The target was an acyl carrier protein from Actinomycetes, possibly a single domain of a longer chain. Its site was a patch of helices and adjoining loops, bound in the models by an antibody Fv. All structures and effects described here came from computation and carried no experimental confirmation.

Target sequence: MSTDTIEAVRGVVAQHAALERDPATLAPDDDLFDAGMTSHRSVNLMMALEEELDVEFPDSALTRETFTSLRSIATAVDQVRG

Starting Fv: VH: DVQLQESGPSLVKPSQTLSLTCSVTGDSITDNYYSWIRKFPGNRLEYMGYVRLDGVTRYNPSLKSRISITRDTSKNQYYLDLNSVTTEDTATYYCANGSGAYWGQGTLVTVSA VL: DIVLTQSPATLSVTPGNSVSLSCRASQSVNVFLHWYQQKSHESPRLLIKYADTRASGIPSRFRGRGRGTRFRLSINSVETEDFGMYFCQQLFRNPFTFGGGTKLEIK

Co-folded model of the target and the binder:
């Protein structure tokens, strides 16, 4: 998994996740649910990721584990790209 | 450490509603999607549907007019209702978590007059 | 619905020999395919997740591979506890359909 994917994810999170904490302050493994992620926000974020990164996630990707951190999201993006 | 357990009747009459409960321990049902799956005589598995972490449900289109999946997050349980059953609904019914790592033991439901 | 076709329907093998089971999808499921073992009177047991990753506690003799529409499960040096049913499941699009299964039986 590349650092470029984590930074792309950070950008989408900044634009679309509506977190109260500034995504620029998040380390890759920081727990996003502690930073204001919710199940509803994760659904909206998944849609934004598909549009912005031109990927197609499986229906099964919508889990708390996927959206726990910038790294976990980036892993899911790389999984569908690779 | 995650465990799933189906409960409900083993015999249901035609035209009635089949109702099952899945009790989940060791994980929160709000952290994943949770599924209902059934196995017919002859070893055919059918995916019935799931409830997402946010409570939205998705169903197999073949069952959409008859199936309802609901949940009670305070009890960490989710439920299957299958309406208007026929003998063709006789199967072993399983609940399973989204990863597929944890399944209940299965419960045989026979639909018979 | 995405149809998964498993072949062969039945595979007879002498313990110690190796086998390969096939699962073909009617459209791409990327890597979102799991393999399960189900023995008589038991619930399905997850063997391989995401086409090639062994689930926790699964012996290294089980190996998965594939992407897109063609997937294989290999069992090197089949042991007597390996006999039973094997199913693939796709998790790309609802409904998350299963294949028809392969029965692995003693020759």

Heavy- and light-chain residues are prefixed H: and L:, and target residues have no prefix. Numbering is sequential along each chain rather than by an antibody convention. Each trial was built on and compared with the parent, the best design up to that point.

In the starting model, the heavy chain lay against Ser39, Ser60, Leu62 and Thr63, and H:Asp31 formed a salt bridge with Arg64. CDR-L3 ran along the stretch from Glu56 to Ser60, while CDR-L1 met Pro58, Gln79 and Val80.

In trial 1, the predicted effect of H:Leu53Phe and L:Arg93Gly was weaker binding. The phenylalanine in CDR-H2 kept the leucine's contacts with Ser39, Leu62 and Thr63 and also reached Arg64. The glycine in CDR-L3, however, gave up salt bridges to Glu56 and Asp59 and a hydrogen bond to the Phe57 backbone. Removing a positive charge beside these acids may have outweighed the added packing.

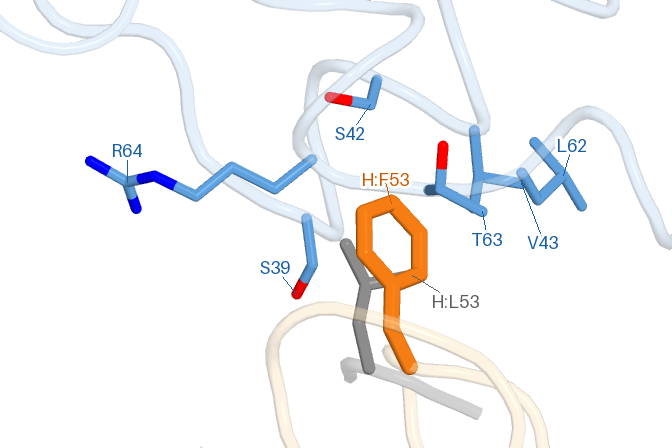
H:Leu53Phe beside Ser39, Leu62, Thr63 and Arg64, with the old side chain gray, the new one orange and target residues blue. Throughout, dashed lines are the polar contacts of just the one model drawn; the discussion ignores those that don't recur across predictions.

In trial 2, the binder bearing H:Arg52Phe and L:Phe32Lys was predicted to fall far short of the parent. H:Arg52 had rested against Leu62, and L:Phe32 against Pro58, Gln79 and Val80. The variant could not be placed reliably on the target, so its contacts were unknown, although a charged lysine would be expected to suit proline and valine poorly.

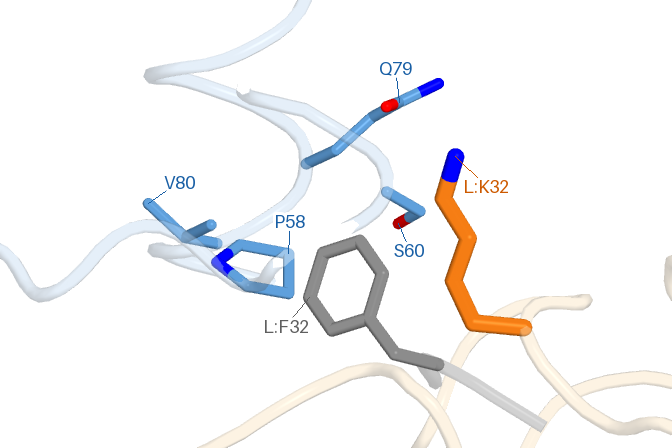
L:Phe32Lys with Pro58, Ser60, Gln79 and Val80.

Once L:Tyr50Arg and L:Asn94Tyr were made in trial 3, the modelled interaction was undermined. The arginine in CDR-L2 formed a salt bridge with Glu65, where the tyrosine had only grazed Gln79. Position 94 lost its backbone-mediated hydrogen bond to Asp59, and neighboring L:Phe92 and L:Arg93 also lost hydrogen bonds. New heavy-chain contacts with Asp59 apparently did not compensate for a loosened CDR-L3.

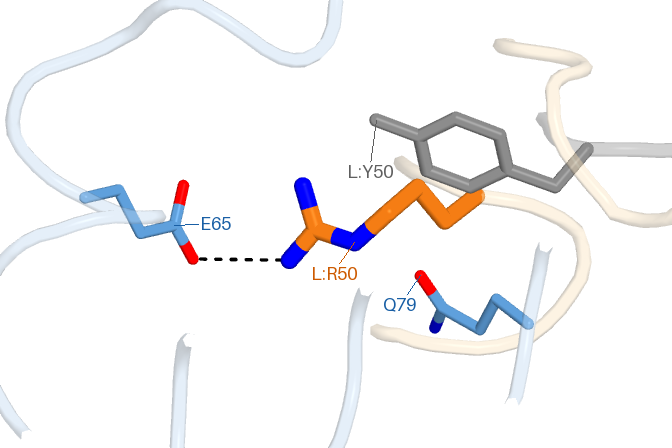
L:Tyr50Arg with Glu65 and Gln79.

The expected effect of H:Asp54Ser and L:Leu91Ser in trial 4 was much weaker binding. H:Asp54 had touched Ser39, while L:Leu91 had both packed against Ser60 and hydrogen-bonded to it through the backbone. No dependable model of the complex emerged. Serine can make the same backbone bond, but would probably leave the leucine's space unfilled.

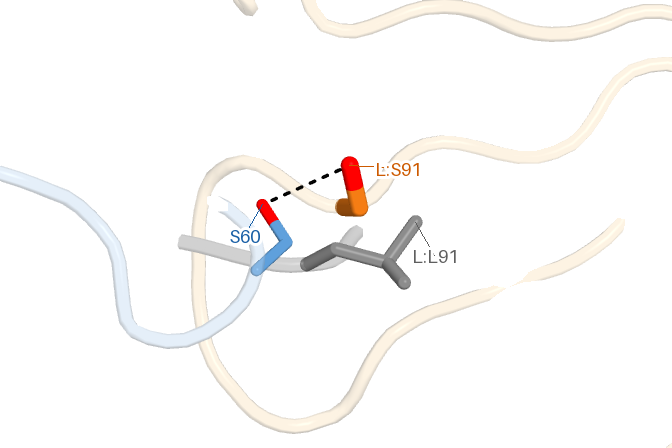
L:Leu91Ser with Ser60.

The trial 5 binder, bearing L:Phe92Ile and L:Phe96Arg, greatly underperformed the parent in the prediction. Both CDR-L3 rings had lain on the target, L:Phe92 against Glu56 and Pro58, and L:Phe96 against Asp59 and Ser60. An arginine near Asp59 might have seemed complementary, but the variant's placement was too uncertain to show a salt bridge or identify the cause.

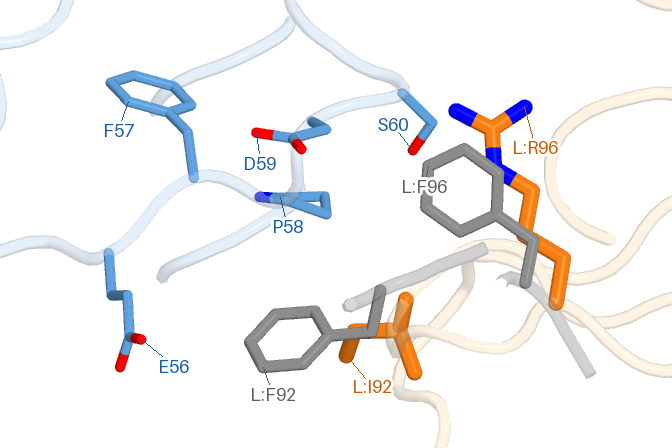
L:Phe92Ile and L:Phe96Arg along the stretch from Glu56 to Ser60.

Once H:Tyr33Phe and L:Phe92Asn were made in trial 6, the computed interaction was strengthened, and this design became the parent. H:Phe33 in CDR-H1 retained packing on Ser60 and Thr63, suggesting that the hydroxyl was dispensable. L:Asn92 only brushed Pro58, and several light-chain contacts lapsed, while H:Tyr50 and H:Arg52 engaged Asp59. That shift toward the heavy chain had also occurred in trial 1, so it could not alone explain the gain.

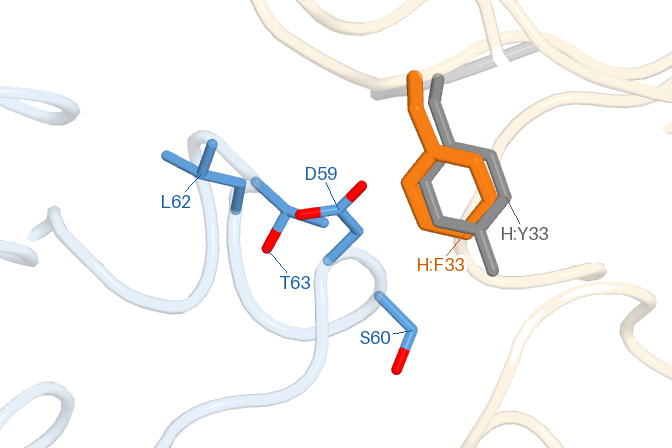
H:Tyr33Phe with Asp59, Ser60, Leu62 and Thr63.

In trial 7, the predicted effect of L:Asn30Leu and L:Tyr50Thr was stronger binding, and both replacements were carried forward. The asparagine in CDR-L1 had by then only skimmed Gln79 and Val80, whereas the leucine packed against Val80. Position 50 remained marginal, near Gln79. Pairing nonpolar side chains was a plausible source of the gain, though neither replacement was tested alone.

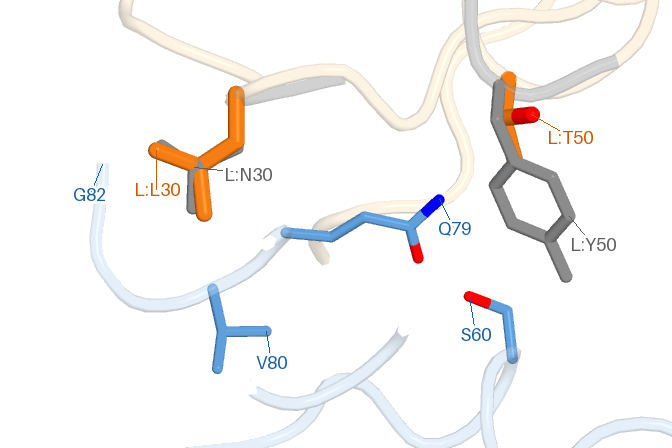
L:Asn30Leu and L:Tyr50Thr with Ser60, Gln79, Val80 and Gly82.

The binder bearing H:Phe33Leu and L:Phe32His in trial 8 was predicted to underperform the parent. H:Leu33 touched Asp59 instead of Ser60 and Thr63, and L:His32 kept Pro58 but lost Val80. The smaller leucine and the more polar histidine each seemed unable to cover the surface that a phenyl ring had covered.

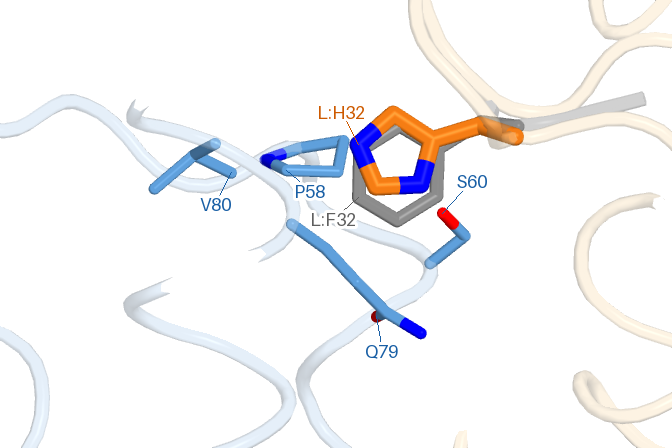
L:Phe32His with Pro58, Ser60, Gln79 and Val80.

Once H:Thr30Ser and H:Arg52Lys were made in trial 9, the predicted interaction was weakened. The serine preserved a backbone-mediated hydrogen bond to Ser39, and the lysine preserved both packing and a salt bridge with Asp59. H:Asp31 lost its packing on Arg64, but new hydrogen bonds appeared to Ser39 and Gly82. These contacts did not clearly explain the decline.

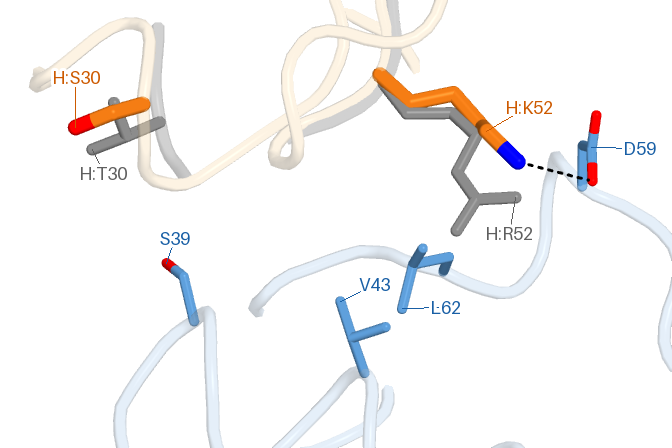
H:Arg52Lys and H:Thr30Ser with Ser39, Val43, Asp59 and Leu62.

For trial 10, the computed effect of L:Phe32Leu and L:Asp52Ser was weaker binding. Position 52 in CDR-L2 had no persistent contact before or after. L:Leu32, like the earlier histidine, held Pro58 but lost Val80, and H:Leu53 also lost Thr63. Nonpolar character alone therefore seemed insufficient at position 32, where the ring's reach probably mattered.

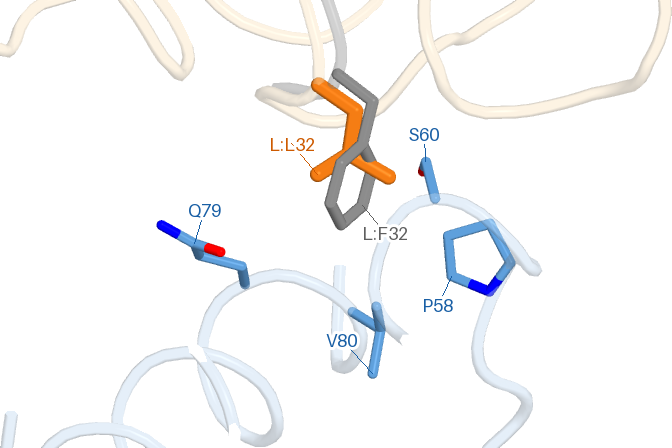
L:Phe32Leu with Pro58, Ser60, Gln79 and Val80.

In trial 11, the binder bearing H:Arg52Lys and H:Arg58Lys was computed to perform far below the parent. Both lysines kept their salt bridges to Asp59, but elsewhere in CDR-H2, H:Leu53 lost Thr63 and H:Asp54 lost Val43. Together with trial 9, this suggested that charge was not enough. Arginine's broad guanidinium group, which offers more hydrogen bonds, may have seated the loop better.

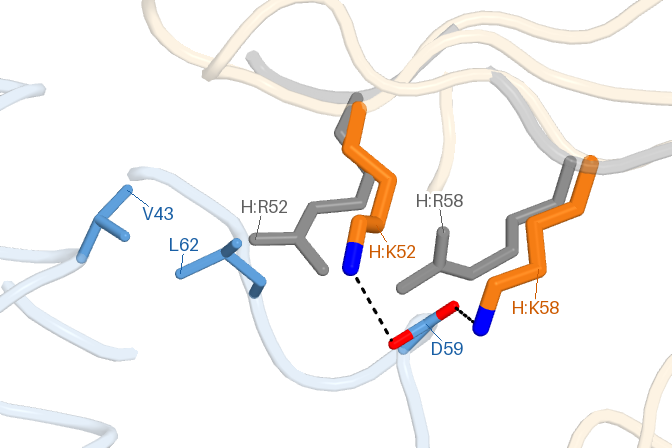
H:Arg52Lys and H:Arg58Lys with Val43, Asp59 and Leu62.

Once H:Phe33Val and H:Leu53Tyr were made in trial 12, the modelled interaction was severely undermined, and no trustworthy arrangement was obtained. The original residues had both packed on Thr63, with H:Phe33 also covering Ser60 and H:Leu53 covering Ser39 and Leu62. Valine may have been too short for its place, or tyrosine too bulky.

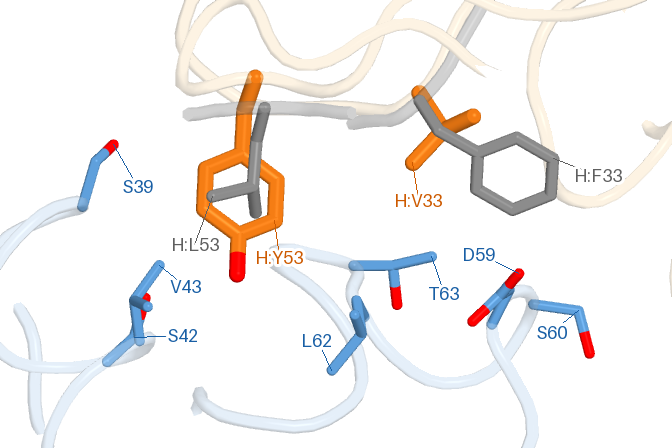
H:Leu53Tyr and H:Phe33Val with Ser39, Ser60, Leu62 and Thr63.

The expected effect of H:Asn32Gln and L:Leu30Trp in trial 13 was far weaker binding. The glutamine packed on Thr63, which the asparagine had scarcely reached, and the tryptophan extended beyond Val80 to Arg81 and Gly82. Meanwhile, H:Phe33 lost Thr63. The longer glutamine may have displaced that ring, but the contacts did not account for so large a decline.

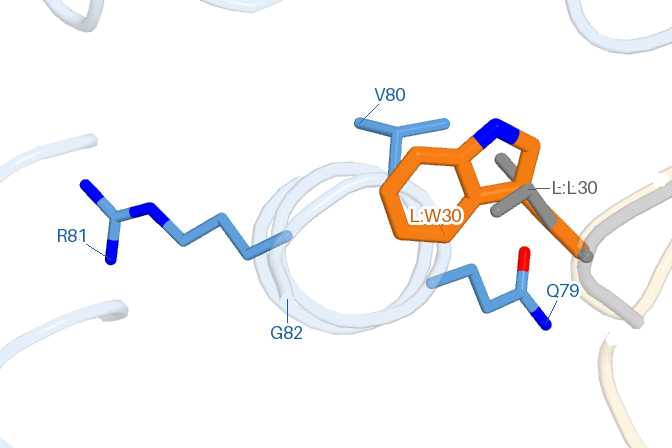
L:Leu30Trp with Gln79, Val80, Arg81 and Gly82.

The trial 14 binder, bearing H:Asn32Gly and H:Tyr50Arg, was predicted to underperform the parent by a wide margin. H:Asn32 had lain at the fringe of Thr63 and Arg64, while H:Tyr50 had packed on and hydrogen-bonded to Asp59. The variant's position on the target was unresolved. Glycine may have loosened CDR-H1, or another arginine may have crowded H:Arg52 and H:Arg58.

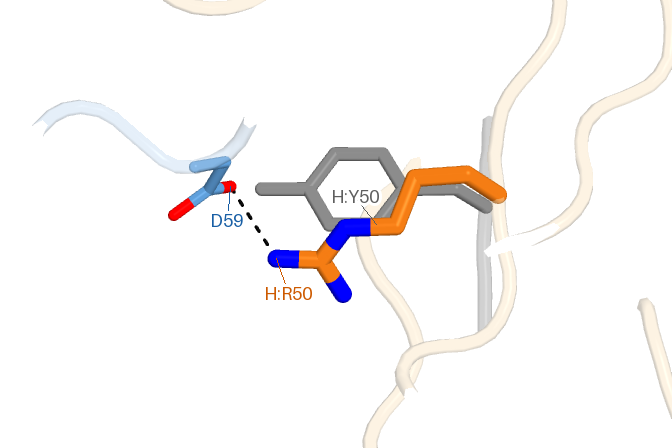
H:Tyr50Arg with Asp59.

Once H:Leu53Ser and L:Leu30Ile were made in trial 15, the computed interaction was greatly weakened, leaving no reliable model of the complex. H:Leu53 had spanned Ser39, Leu62 and Thr63, which a small polar serine was unlikely to manage. The isoleucine was a milder change beside Val80, although its contribution could not be excluded.

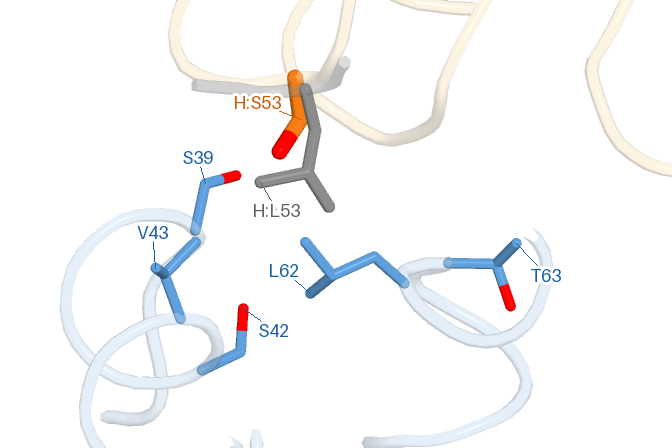
H:Leu53Ser, laid onto the parent's pose, with Ser39, Val43, Leu62 and Thr63.

In trial 16, the predicted effect of H:Asp31Asn and L:Phe96Asn was weaker binding. H:Asn31 retained the backbone hydrogen bond and packing with Arg64 but, being neutral, lost the salt bridge. L:Asn96 no longer packed on Ser60. Either loss could have been responsible, and a new hydrogen bond from L:Arg67 to the Gly82 backbone did not offset them.

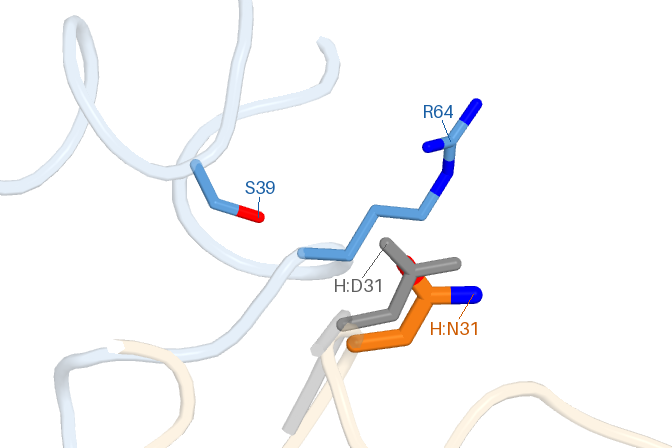
H:Asp31Asn with Ser39 and Arg64.

In trial 17, the binder bearing H:Tyr50Ile and H:Leu53Met was predicted to outperform the parent, and both replacements were retained. The isoleucine gave up the hydrogen bond to Asp59 and barely reached that residue, which remained paired with H:Arg52 and H:Arg58. The methionine covered Ser39, Leu62 and Thr63 as the leucine had. Its flexible chain may have fitted more closely, but the contacts alone did not explain the gain.

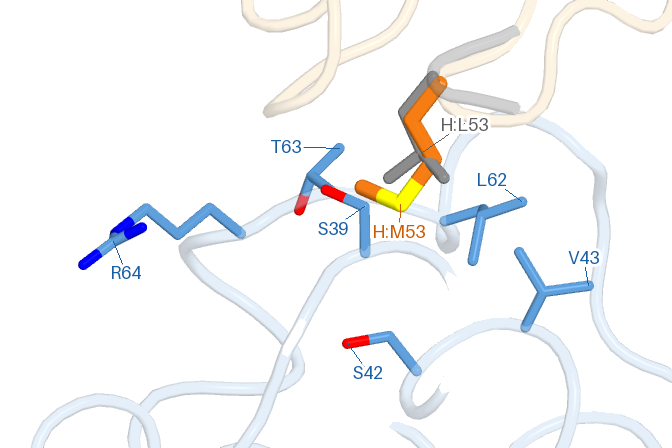
H:Leu53Met with Ser39, Val43, Leu62 and Thr63.

The trial 17 design was the best overall, with a confidently modelled interface and much better predicted binding than the start. It carried H:Tyr33Phe, H:Tyr50Ile, H:Leu53Met, L:Asn30Leu, L:Tyr50Thr and L:Phe92Asn.

Final Fv: VH: DVQLQESGPSLVKPSQTLSLTCSVTGDSITDNFYSWIRKFPGNRLEYMGIVRMDGVTRYNPSLKSRISITRDTSKNQYYLDLNSVTTEDTATYYCANGSGAYWGQGTLVTVSA VL: DIVLTQSPATLSVTPGNSVSLSCRASQSVLVFLHWYQQKSHESPRLLIKTADTRASGIPSRFRGRGRGTRFRLSINSVETEDFGMYFCQQLNRNPFTFGGGTKLEIK

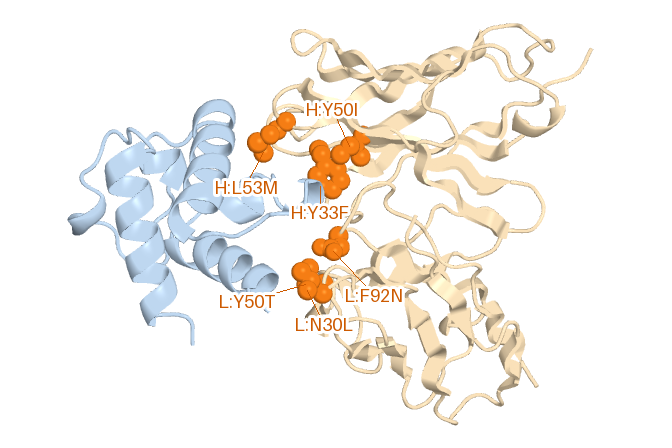
The final complex, with the target pale blue, the binder pale orange and side chains that differ from the start shown as orange spheres.

Because replacements were made in pairs, preferences at single positions remained inferences. The predictions favored complementary charges at the target's exposed ionic groups: arginines at H:52 and H:58 for Asp59, and aspartate at H:31 for Arg64. In the final model, framework residue L:Lys49 also paired with Glu65.

Elsewhere they favored nonpolar side chains of the appropriate size. Phenylalanine suited H:33 over Ser60 and Thr63, and L:32 across Pro58 and Val80, while L:Leu91 and L:Phe96 enclosed Ser60. A medium-sized aliphatic residue, methionine or leucine, suited H:53 against Ser39, Leu62 and Thr63. Leucine at L:30 accompanied a gain, although its Val80 contact was not evident in the final model. The ring at L:92 and the hydrogen bond from H:50 appeared dispensable.

The predictions disfavored designs that shrank or polarized the rings at H:33, L:32 and L:96, put lysine in place of the arginines facing Asp59, neutralized H:Asp31, or placed serine or an aromatic residue at H:53. Additional contacts, whether from tryptophan at L:30 or arginine at L:50, did not improve predicted binding when established contacts were lost alongside them.